# Recognising the strands and flanking helices of PAD1

An extended protein surface poses a double chemical problem: its backbone groups need hydrogen-bond partners, while its nonpolar side chains need neighbours of complementary shape. This site on the mitochondrial flavin prenyltransferase PAD1 combines such strands with helices and loops that carry charges of both signs. All structures and binding effects described here are computational predictions, not measurements.

Target sequence: MTGATGTVLGIKLLIALRRLNVETHLVISKWAEQTLKYETDYHPSNVRALADHVYNINDMAAAISSGSFRVDGMIVVPCSMKTLASISTGLCDDLISRAADVMLKERRRLVLVARETPLSEIHLRNMLDVTRAGAIVFPPVPAYYIRPASVDDLVNQSVGRMLDLMHVQK

The starting design is a 68-residue minibinder: EESFVIFYRRYEDESDEAFFAREREILRFFGFSEEETEEILRLAREEGSRDAARRLAFSYIFDKLERQ

Co-folded model of the target and the binder:
């Protein structure tokens, strides 16, 4: 499981959130829809149906920024190093980073699933900066102590860790 | 670059009508027939809570997805 790993994480996260009765508002990229279509058994329309609401980023970011819509938190899976850098500097040059900034200033949960390897010194500095600002950087590192029987076990373990960090489990 | 951006919150109070309408739409979308959907929703209404109702409906969806 390679280039599709980030989209499978997102799908399994949506499924788990639904089982936990957490209301989800999804923005899915065109890249992720193509990855789903050509690299997985999931159809993008089925994935969108797992979320309670689906938006384009413009509508969601505007609602978040205006204060007309309140959320408990935000998770980006996976989060690009470009978006992470934008958040770390307060540049807010795209709608995802602007929404993340609102999460940070409102002291709401912000989880950034960072799948970059190897990491440059600049990447590490930016990760430190967002952490100091209150975000949680989560690299999906396998936990061998669970003795996984498959790649699916590793993915499910990562989803469990993300749910803990999102504070959506009891 | 980014695949999913998920904003989340606890469910706000909503009518039973709205709750089950959403669950019906999802079941139909995953290919359950109208008859199958209404039977699943009938069972879900008997669960006594929305948490249990949602978990019941989702178990049918999950089972269908895994059979492919």
């Amino acid at each position: 499981m390679t280039g599709a790993t980030g989209t499978v994480l997102g799908i399994k996260l949506l499924i788990a959130l639904r089982r936990l009765n957490v209301e989800t508002h999804l923005v899915i990229s065109k890249w992720a829809e193509q990855t789903l279509k050509y690299e997985t058994d999931y159809h993008p329309s089925n994935v969108r149906a797992l979320a309670d609401h689906v938006y384009n980023i413009n509508d969601m970011a505007a609602a978040i920024s205006s204060g007309s819509f309140r959320v408990d938190g935000m998770i980006v899976v996976p989060c690009s190093m470009k978006t992470l850098a934008s958040i770390s500097t307060g540049l807010c040059d795209d709608l995802i980073s602007r929404a993340a900034d609102v999460m940070l200033k409102e002291r709401r949960r912000l989880v950034l699933v960072a799948r970059e390897t190897p990491l440059s010194e600049i990447h590490l500095r930016n990760m430190l900066d967002v952490t100091r600002a209150g975000a949680i950087v989560f690299p999906p590192v396998p936990a061998y102590y669970i003795r996984p029987a498959s790649v699916d076990d590793l993915v499910n373990q990562s989803v469990g860790r993300m749910l803990d960090l999102m504070h959506v489990q009891k | 670059e980014e695949s999913f951006v998920i904003f989340y919150r606890r469910y706000e109070d909503e009518s039973d009508e709205a709750f089950f309408a959403r669950e019906r739409e999802i079941l139909r979308f995953f290919g359950f027939s109208e008859e199958e959907t209404e039977e699943i929703l009938r069972l879900a209404r008997e669960e006594g809570s929305r948490d249990a109702a949602r978990r019941l409906a989702f178990s049918y969806i999950f089972d269908k997805l895994e059979r492919q």

Its N-terminal strand pairs with the target backbone along Glu23 to Ser29 on one side and Asp72 to Val77 on the other. Each new design alters the working design, the best binder so far.

## The paired strand and its neighbours

The first design is F7S/R10V/D51L. Binder Phe7 lies against target Met60, Ile64, Val71, Met74 and Ala99, while the binder's Arg10 backbone and Asp51 hydrogen-bond to target Asp72 and Asn21, respectively. The result is inferior by the score. No reliable pose emerges, though serine plausibly leaves the nonpolar patch poorly covered.

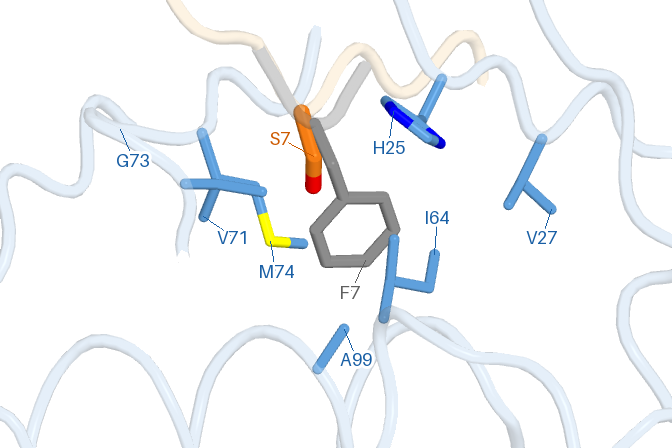
F7S near target Ile64, Val71 and Met74, with the old side chain gray, the new one orange and target residues blue. Each close-up shows one of several predicted models, with close polar atoms joined by dashes; a bond that most other predictions lack is treated as absent in the text.

Next comes S3E/F7L/Y8F/E66R. Binder Ser3 pairs with target Ser29, Phe7 covers the patch just described, Tyr8 meets target Met166 and Val168, and Glu66 has no steady partner. This design is predicted to bind far more tightly and becomes the working design. Its Glu3 hydrogen-bonds to target Ser80 and Thr83, and its Arg66 engages target Asp41 through a salt bridge and Tyr42 through a hydrogen bond. Binder Leu7 and Phe8 retain part of the earlier packing. The new polar contacts may explain the gain, but no change is tested alone.

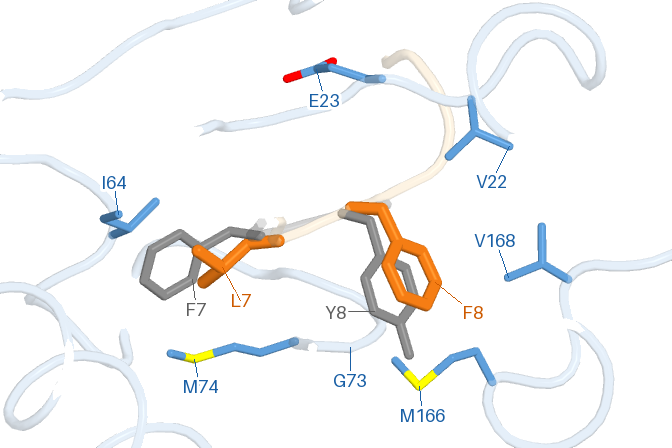
Y8F and F7L among target Val22, Ile64, Met74, Met166 and Val168.

F8L/F29Y/R54Y/R66A alters the binder's Phe8 by target Met166, its Phe29 by target Asn46 and Ala49, its Arg54 by target Arg18 and Asn21, and its Arg66 by target Asp41. The combination is expected to reduce affinity greatly. The complex cannot be modelled with confidence, so lost ring packing and a lost salt bridge are only possible causes.

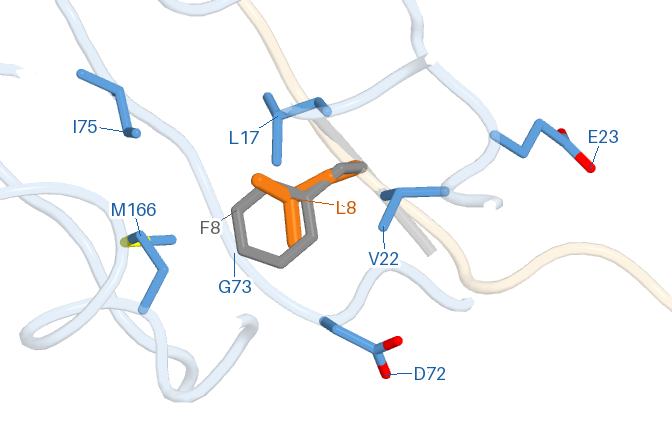
F8L beside target Leu17, Val22 and Met166.

In E1L/V5Y/F8I/I26D, the original Glu1 touches target Ser80 and Lys82, Val5 touches target Val27, Met74, Val76 and Ile96, Phe8 touches target Val22 and Met166, and Ile26 grazes target Arg18. Predicted binding is much weaker. Binder Asp26 gains a salt bridge to that arginine, but Tyr5 loses target Met74 while reaching Ile57, and Ile8 loses target Val22 while reaching Leu17. Altered strand packing may outweigh the new charge pair.

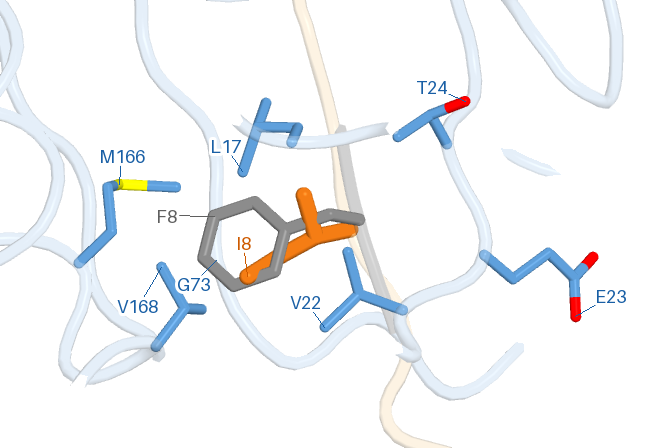
F8I with target Leu17, Val22, Met166 and Val168.

F4M/V5A/L65V changes three nonpolar binder residues. Phe4 sits among target Gly10, Ile11, Leu14, Leu26 and Ile28, Val5 faces target Val27, Met74, Val76 and Ile96, and Leu65 meets target Ile15, Tyr42 and Leu50. By the score, the design is far inferior. Met4 misses target Leu14 and Leu26, Ala5 packs only against target Ile96, and binder Val65 has no lasting contact here. Thinner packing along the strand is a likely cause.

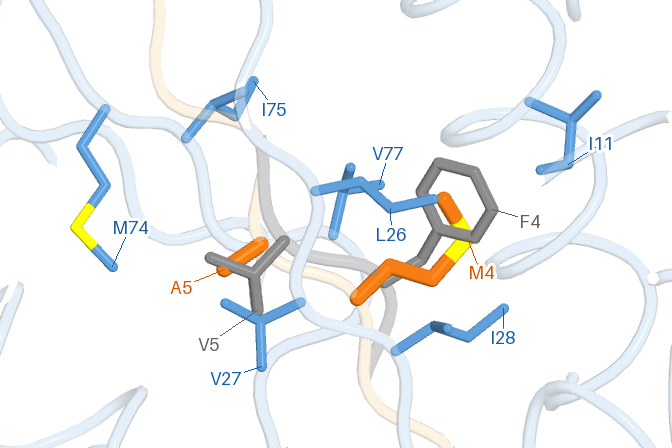
F4M and V5A between target Ile11, Leu26, Val27 and Met74.

F4Y/I6S/R10I involves the same Phe4 site, the binder's Ile6 against target Leu13, Leu14 and Leu17, and its Arg10 beside target Asp72. A large reduction in affinity is expected. No dependable pose is found; hydroxyl groups may be costly in such nonpolar surroundings.

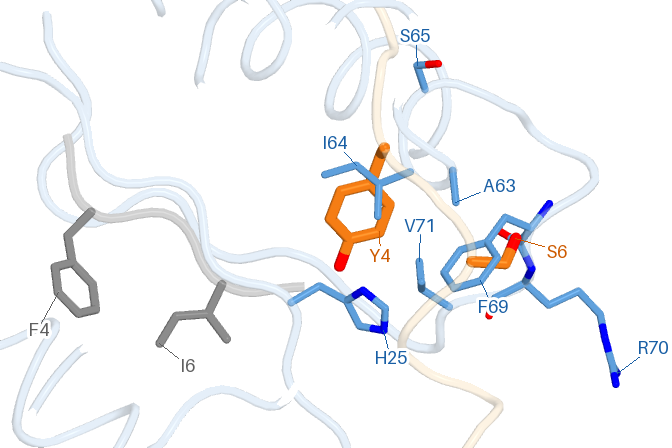
F4Y and I6S laid onto the working design's pose, with target His25, Ile64, Phe69 and Val71.

## The helical face and the loops around the strand

With E1V/F8L/F30Y/R54Y, the affected contacts are those of binder Glu1 with target Lys82, Phe8 with target Met166, Phe30 with target Asn46, and Arg54 with target Asn21. The design is predicted to bind far more weakly, and its placement is uncertain. F8L and R54Y again appear together, so their effects cannot be separated.

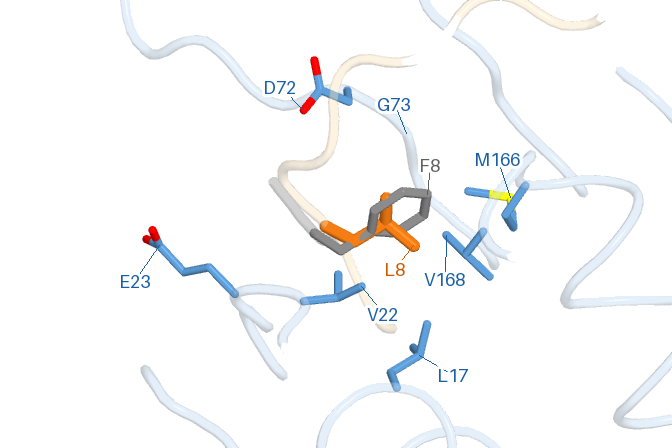
F8L near target Val22, Asp72, Met166 and Val168.

I26T/F30M/K64R lies in the binder's helices, where Ile26 brushes target Arg18 and Ala49, and both Phe30 and the Lys64 backbone contact target Asn46. It proves far inferior by the score. Thr26 hydrogen-bonds to target Arg18 and the contacts with target Asn46 persist, while the binder's tail loses some contact with target Thr40 and Asp41. The local contacts do not explain so large a drop.

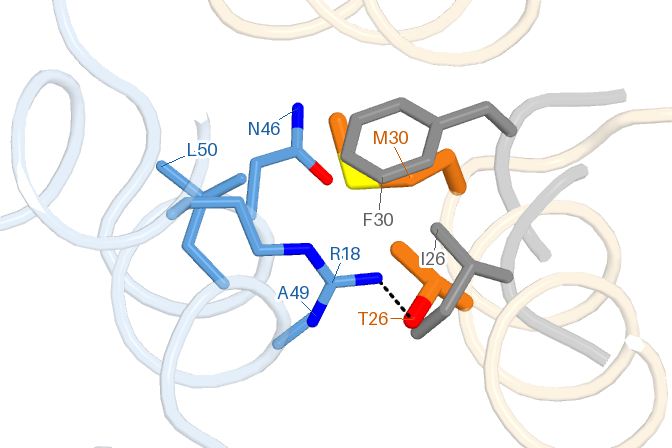
I26T and F30M facing target Arg18, Asn46, Ala49 and Leu50.

E2Y/R10Y/F19H follows. Binder Glu2 rests on target Trp31, hydrogen-bonds to target Thr7 and forms a salt bridge with target Arg115; Arg10 bonds to target Asp72, and Phe19 skims target Asn21. These changes are expected to reduce affinity sharply. Binder Tyr2 keeps the packing but loses both polar partners, which may cost more than Tyr10 gains from the backbone of target His167 and Gln169.

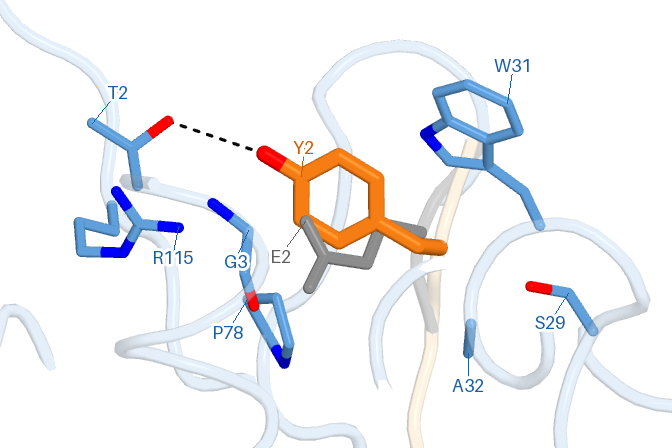
E2Y among target Gly3, Trp31, Pro78 and Arg115.

F8D/E12R/R22W/R54Q replaces the binder's Phe8 against target Met166 and Val168, its Glu12 at the fringe of target Glu23, and two of its arginines near target Arg18. Much weaker binding is predicted, with no trustworthy pose. Placing aspartate among nonpolar groups probably costs more than any relief of charge repulsion returns.

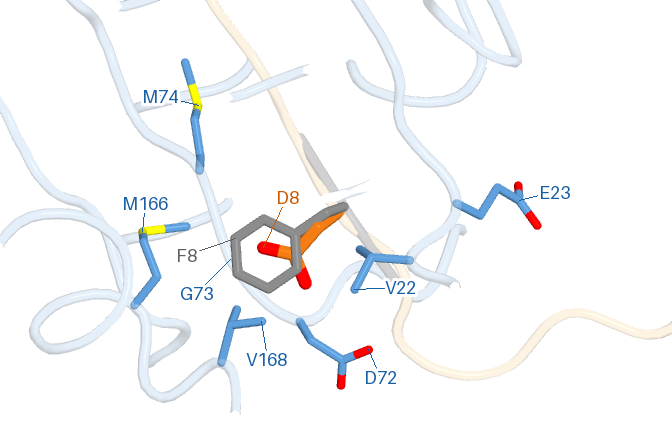
F8D beside target Val22, Asp72, Met74 and Met166.

In E2L/R9L/R50V/L65V, binder Glu2 and Arg9 start with salt bridges to target Arg115 and Glu23, respectively; Arg50 hardly reaches target Asn21, and Leu65 lies on target Tyr42. The score marks this design as far inferior. Its binding geometry is unresolved, but removing the polar side chains at both ends of the strand may contribute.

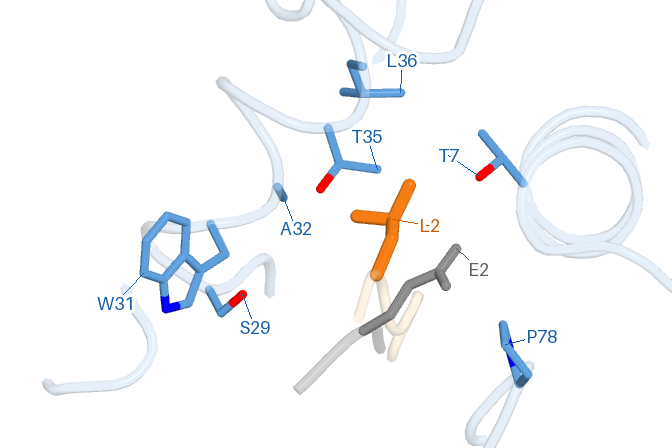
E2L near target Thr7, Trp31 and Ala32.

E2S/R10S/R22Y alters binder Glu2 at target Thr7 and Arg115, Arg10 at target Asp72, and Arg22 near target Arg18. Affinity is expected to fall steeply. No convincing complex is obtained; serine may be too short to replace glutamate's contacts.

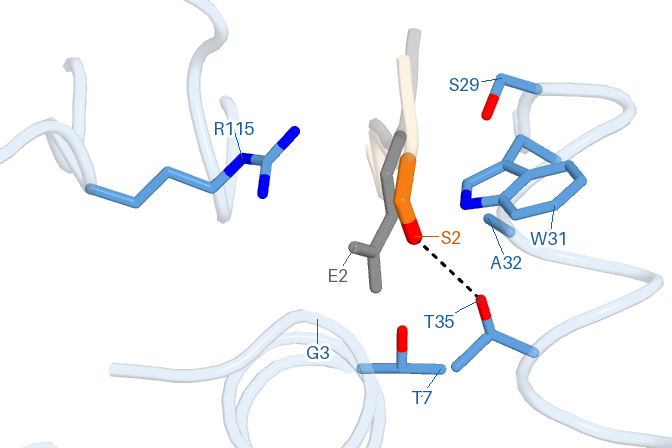
E2S with target Thr7, Trp31 and Arg115.

E2M/R9F/R54W exchanges charged binder residues that bond to target Thr7, Glu23 and Asn21, respectively. The design is predicted to bind much more weakly. Met2 now lies against target Ile28, Trp31 and Leu36, Phe9 against target Glu23 and Val71, and Trp54 against target Arg18 and Arg19. This packing apparently cannot repay the lost hydrogen bonds and salt bridges.

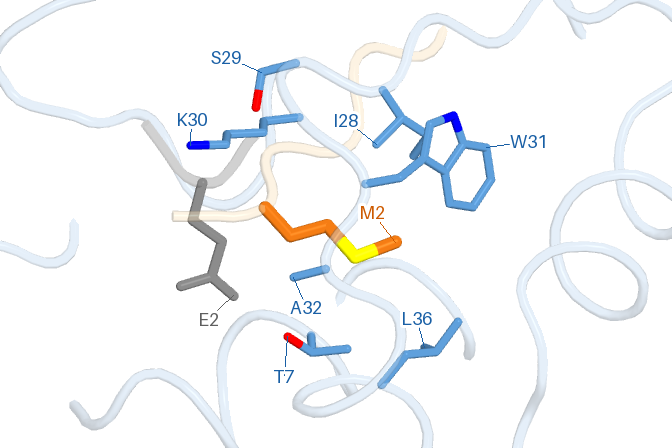
E2M beside target Ile28, Trp31 and Leu36.

L7H/F8Y/Y11N/F58M concerns binder Leu7 on target Ile64 and Met74, Phe8 on target Met166, Tyr11 bonded to target Asp52, and Phe58 on target Ile15 and Arg19. It is greatly inferior by the score and yields no reliable pose. Since the starting binder accommodates Tyr8, suspicion falls more on the other changes, including polar histidine in a nonpolar patch.

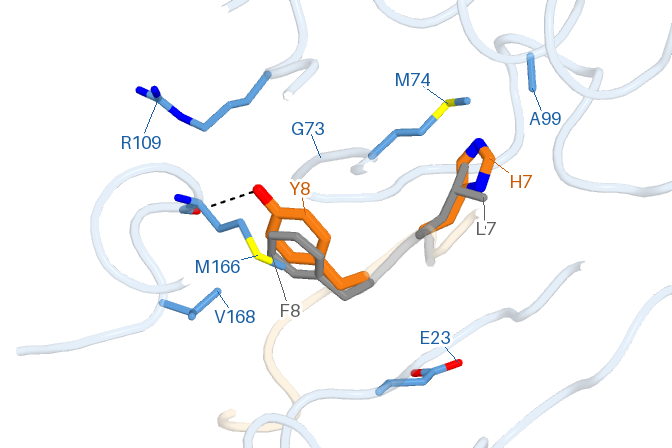
F8Y and L7H near target Met74, Ala99, Met166 and Val168.

## The chain ends and adjoining contacts

In E3Y/E23Y/I26Q/L65E, binder Glu3 initially bonds to target Ser80 and Thr83. The binder's Glu23 forms a salt bridge with target Arg18, which its Ile26 grazes, and its Leu65 covers target Tyr42 and Leu50. The changes are expected to reduce affinity greatly. Tyr3 packs near target Val27 without glutamate's side-chain hydrogen bonds, the salt bridge disappears, and binder Glu65 finds no steady partner. Each loss could contribute.

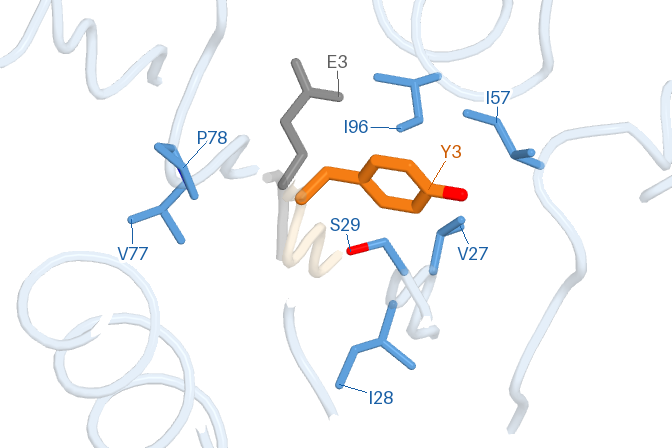
E3Y among target Val27, Ser29, Ile57 and Ile96.

E2P/F4M/L65V revisits binder Glu2 at target Thr7 and Arg115, Phe4 at target Leu14 and Leu26, and Leu65 at target Tyr42. Far weaker binding is predicted. All these contacts vanish, although Pro2 still touches target Trp31 and Met4 still touches target Ile11 and Ile28. Methionine again seems to fill the ring's space incompletely.

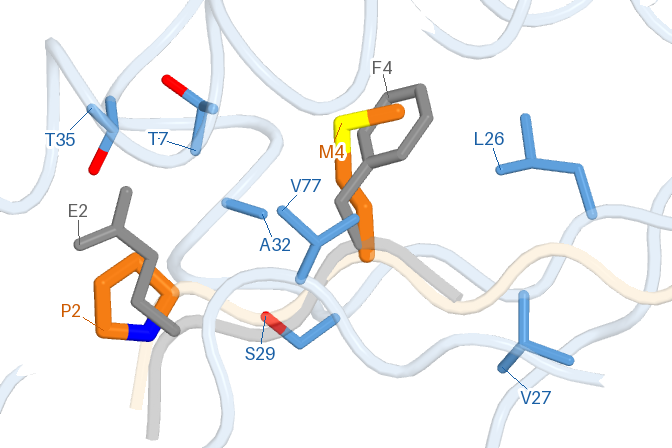
F4M and E2P near target Thr7, Leu26, Ala32 and Val77.

F30M/R55E/L65V changes binder Phe30 on target Asn46, Arg55 just within reach of target Arg19, and Leu65 on target Ile15, Tyr42 and Leu50. It is expected to enhance affinity and becomes the working design. Glu55 forms a salt bridge with target Arg19, Met30 adds target Leu50, and Val65 here holds target Tyr42 and Leu50. The complementary charge is an attractive explanation, though it is not isolated. F30M and L65V also occur in inferior designs, a reminder that a combination's outcome need not apply to each member.

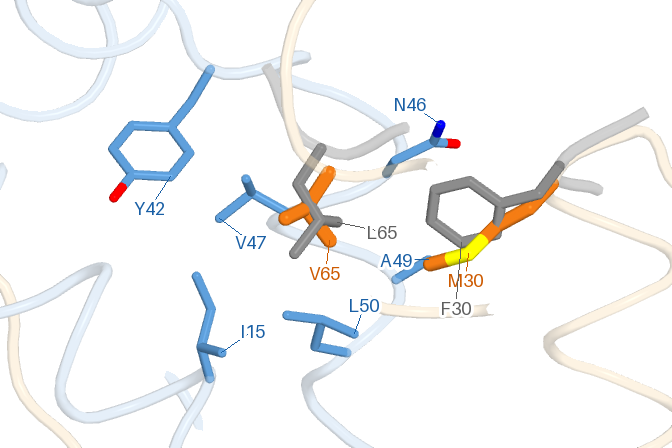
L65V and F30M beside target Ile15, Tyr42, Asn46 and Leu50.

On this background, F4M/V5A/R10P alters binder Phe4 at target Leu14 and Leu26, Val5 at target Val27, Met74 and Val76, and the Arg10 backbone bond to target Asp72. The design is far inferior by the score. Those packing contacts are lost, and proline, which lacks an amide hydrogen, touches target Asp72 without the bond. Poorer filling and pairing along the strand probably act together.

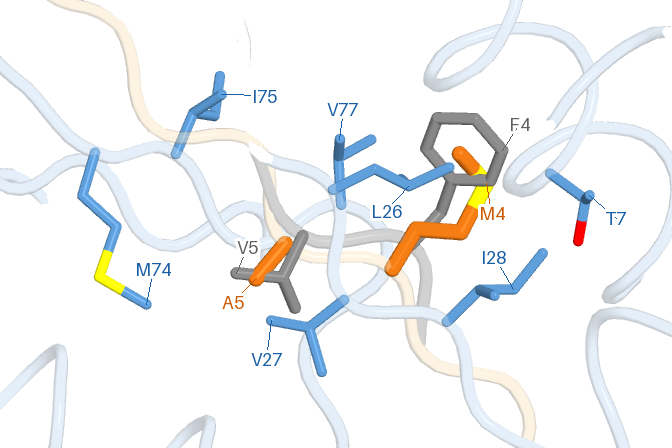
F4M and V5A with target Leu26, Val27, Ile28 and Met74.

## The whole interface

The best design overall carries S3E/F7L/Y8F/E66R together with F30M/R55E/L65V. Its interface is modelled confidently, and it is predicted to bind far more tightly than the starting design.

Final sequence: EEEFVILFRRYEDESDEAFFAREREILRFMGFSEEETEEILRLAREEGSRDAARELAFSYIFDKVRRQ

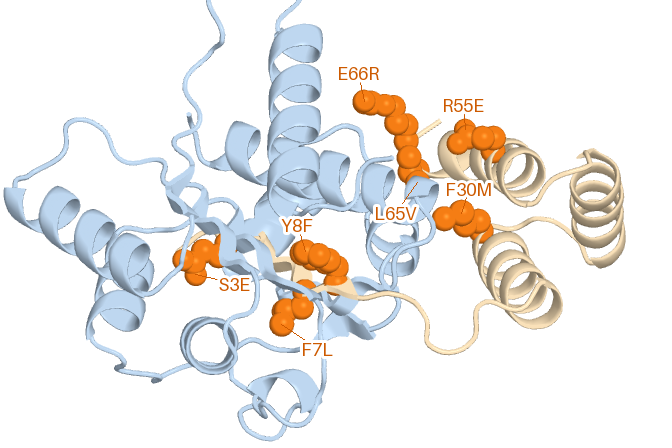
The final complex, with the target pale blue, the binder pale orange and side chains that differ from the start as orange spheres.

Because every design combines changes, the preferences of single positions remain inferences. The predictions favor a binder strand paired along both edges and furnished with nonpolar side chains: phenylalanine at 4 and 8, valine at 5, isoleucine at 6 and leucine at 7. Around it they favor specific polar partners, with binder Glu2 at target Thr7, Glu3 at target Ser80 and Thr83, Arg9 at target Glu23, and Tyr11 at target Asp52.

Beyond the strand, they favor acidic binder residues at 23 and 55 opposite target Arg18 and Arg19, nonpolar residues at 30, 58 and 65, and arginine at 66 beside target Tyr42. They disfavor combinations that put very small or polar side chains in the strand's core, remove the ring at 4 or 8, or trade the flanking hydrogen bonds and salt bridges for nonpolar bulk.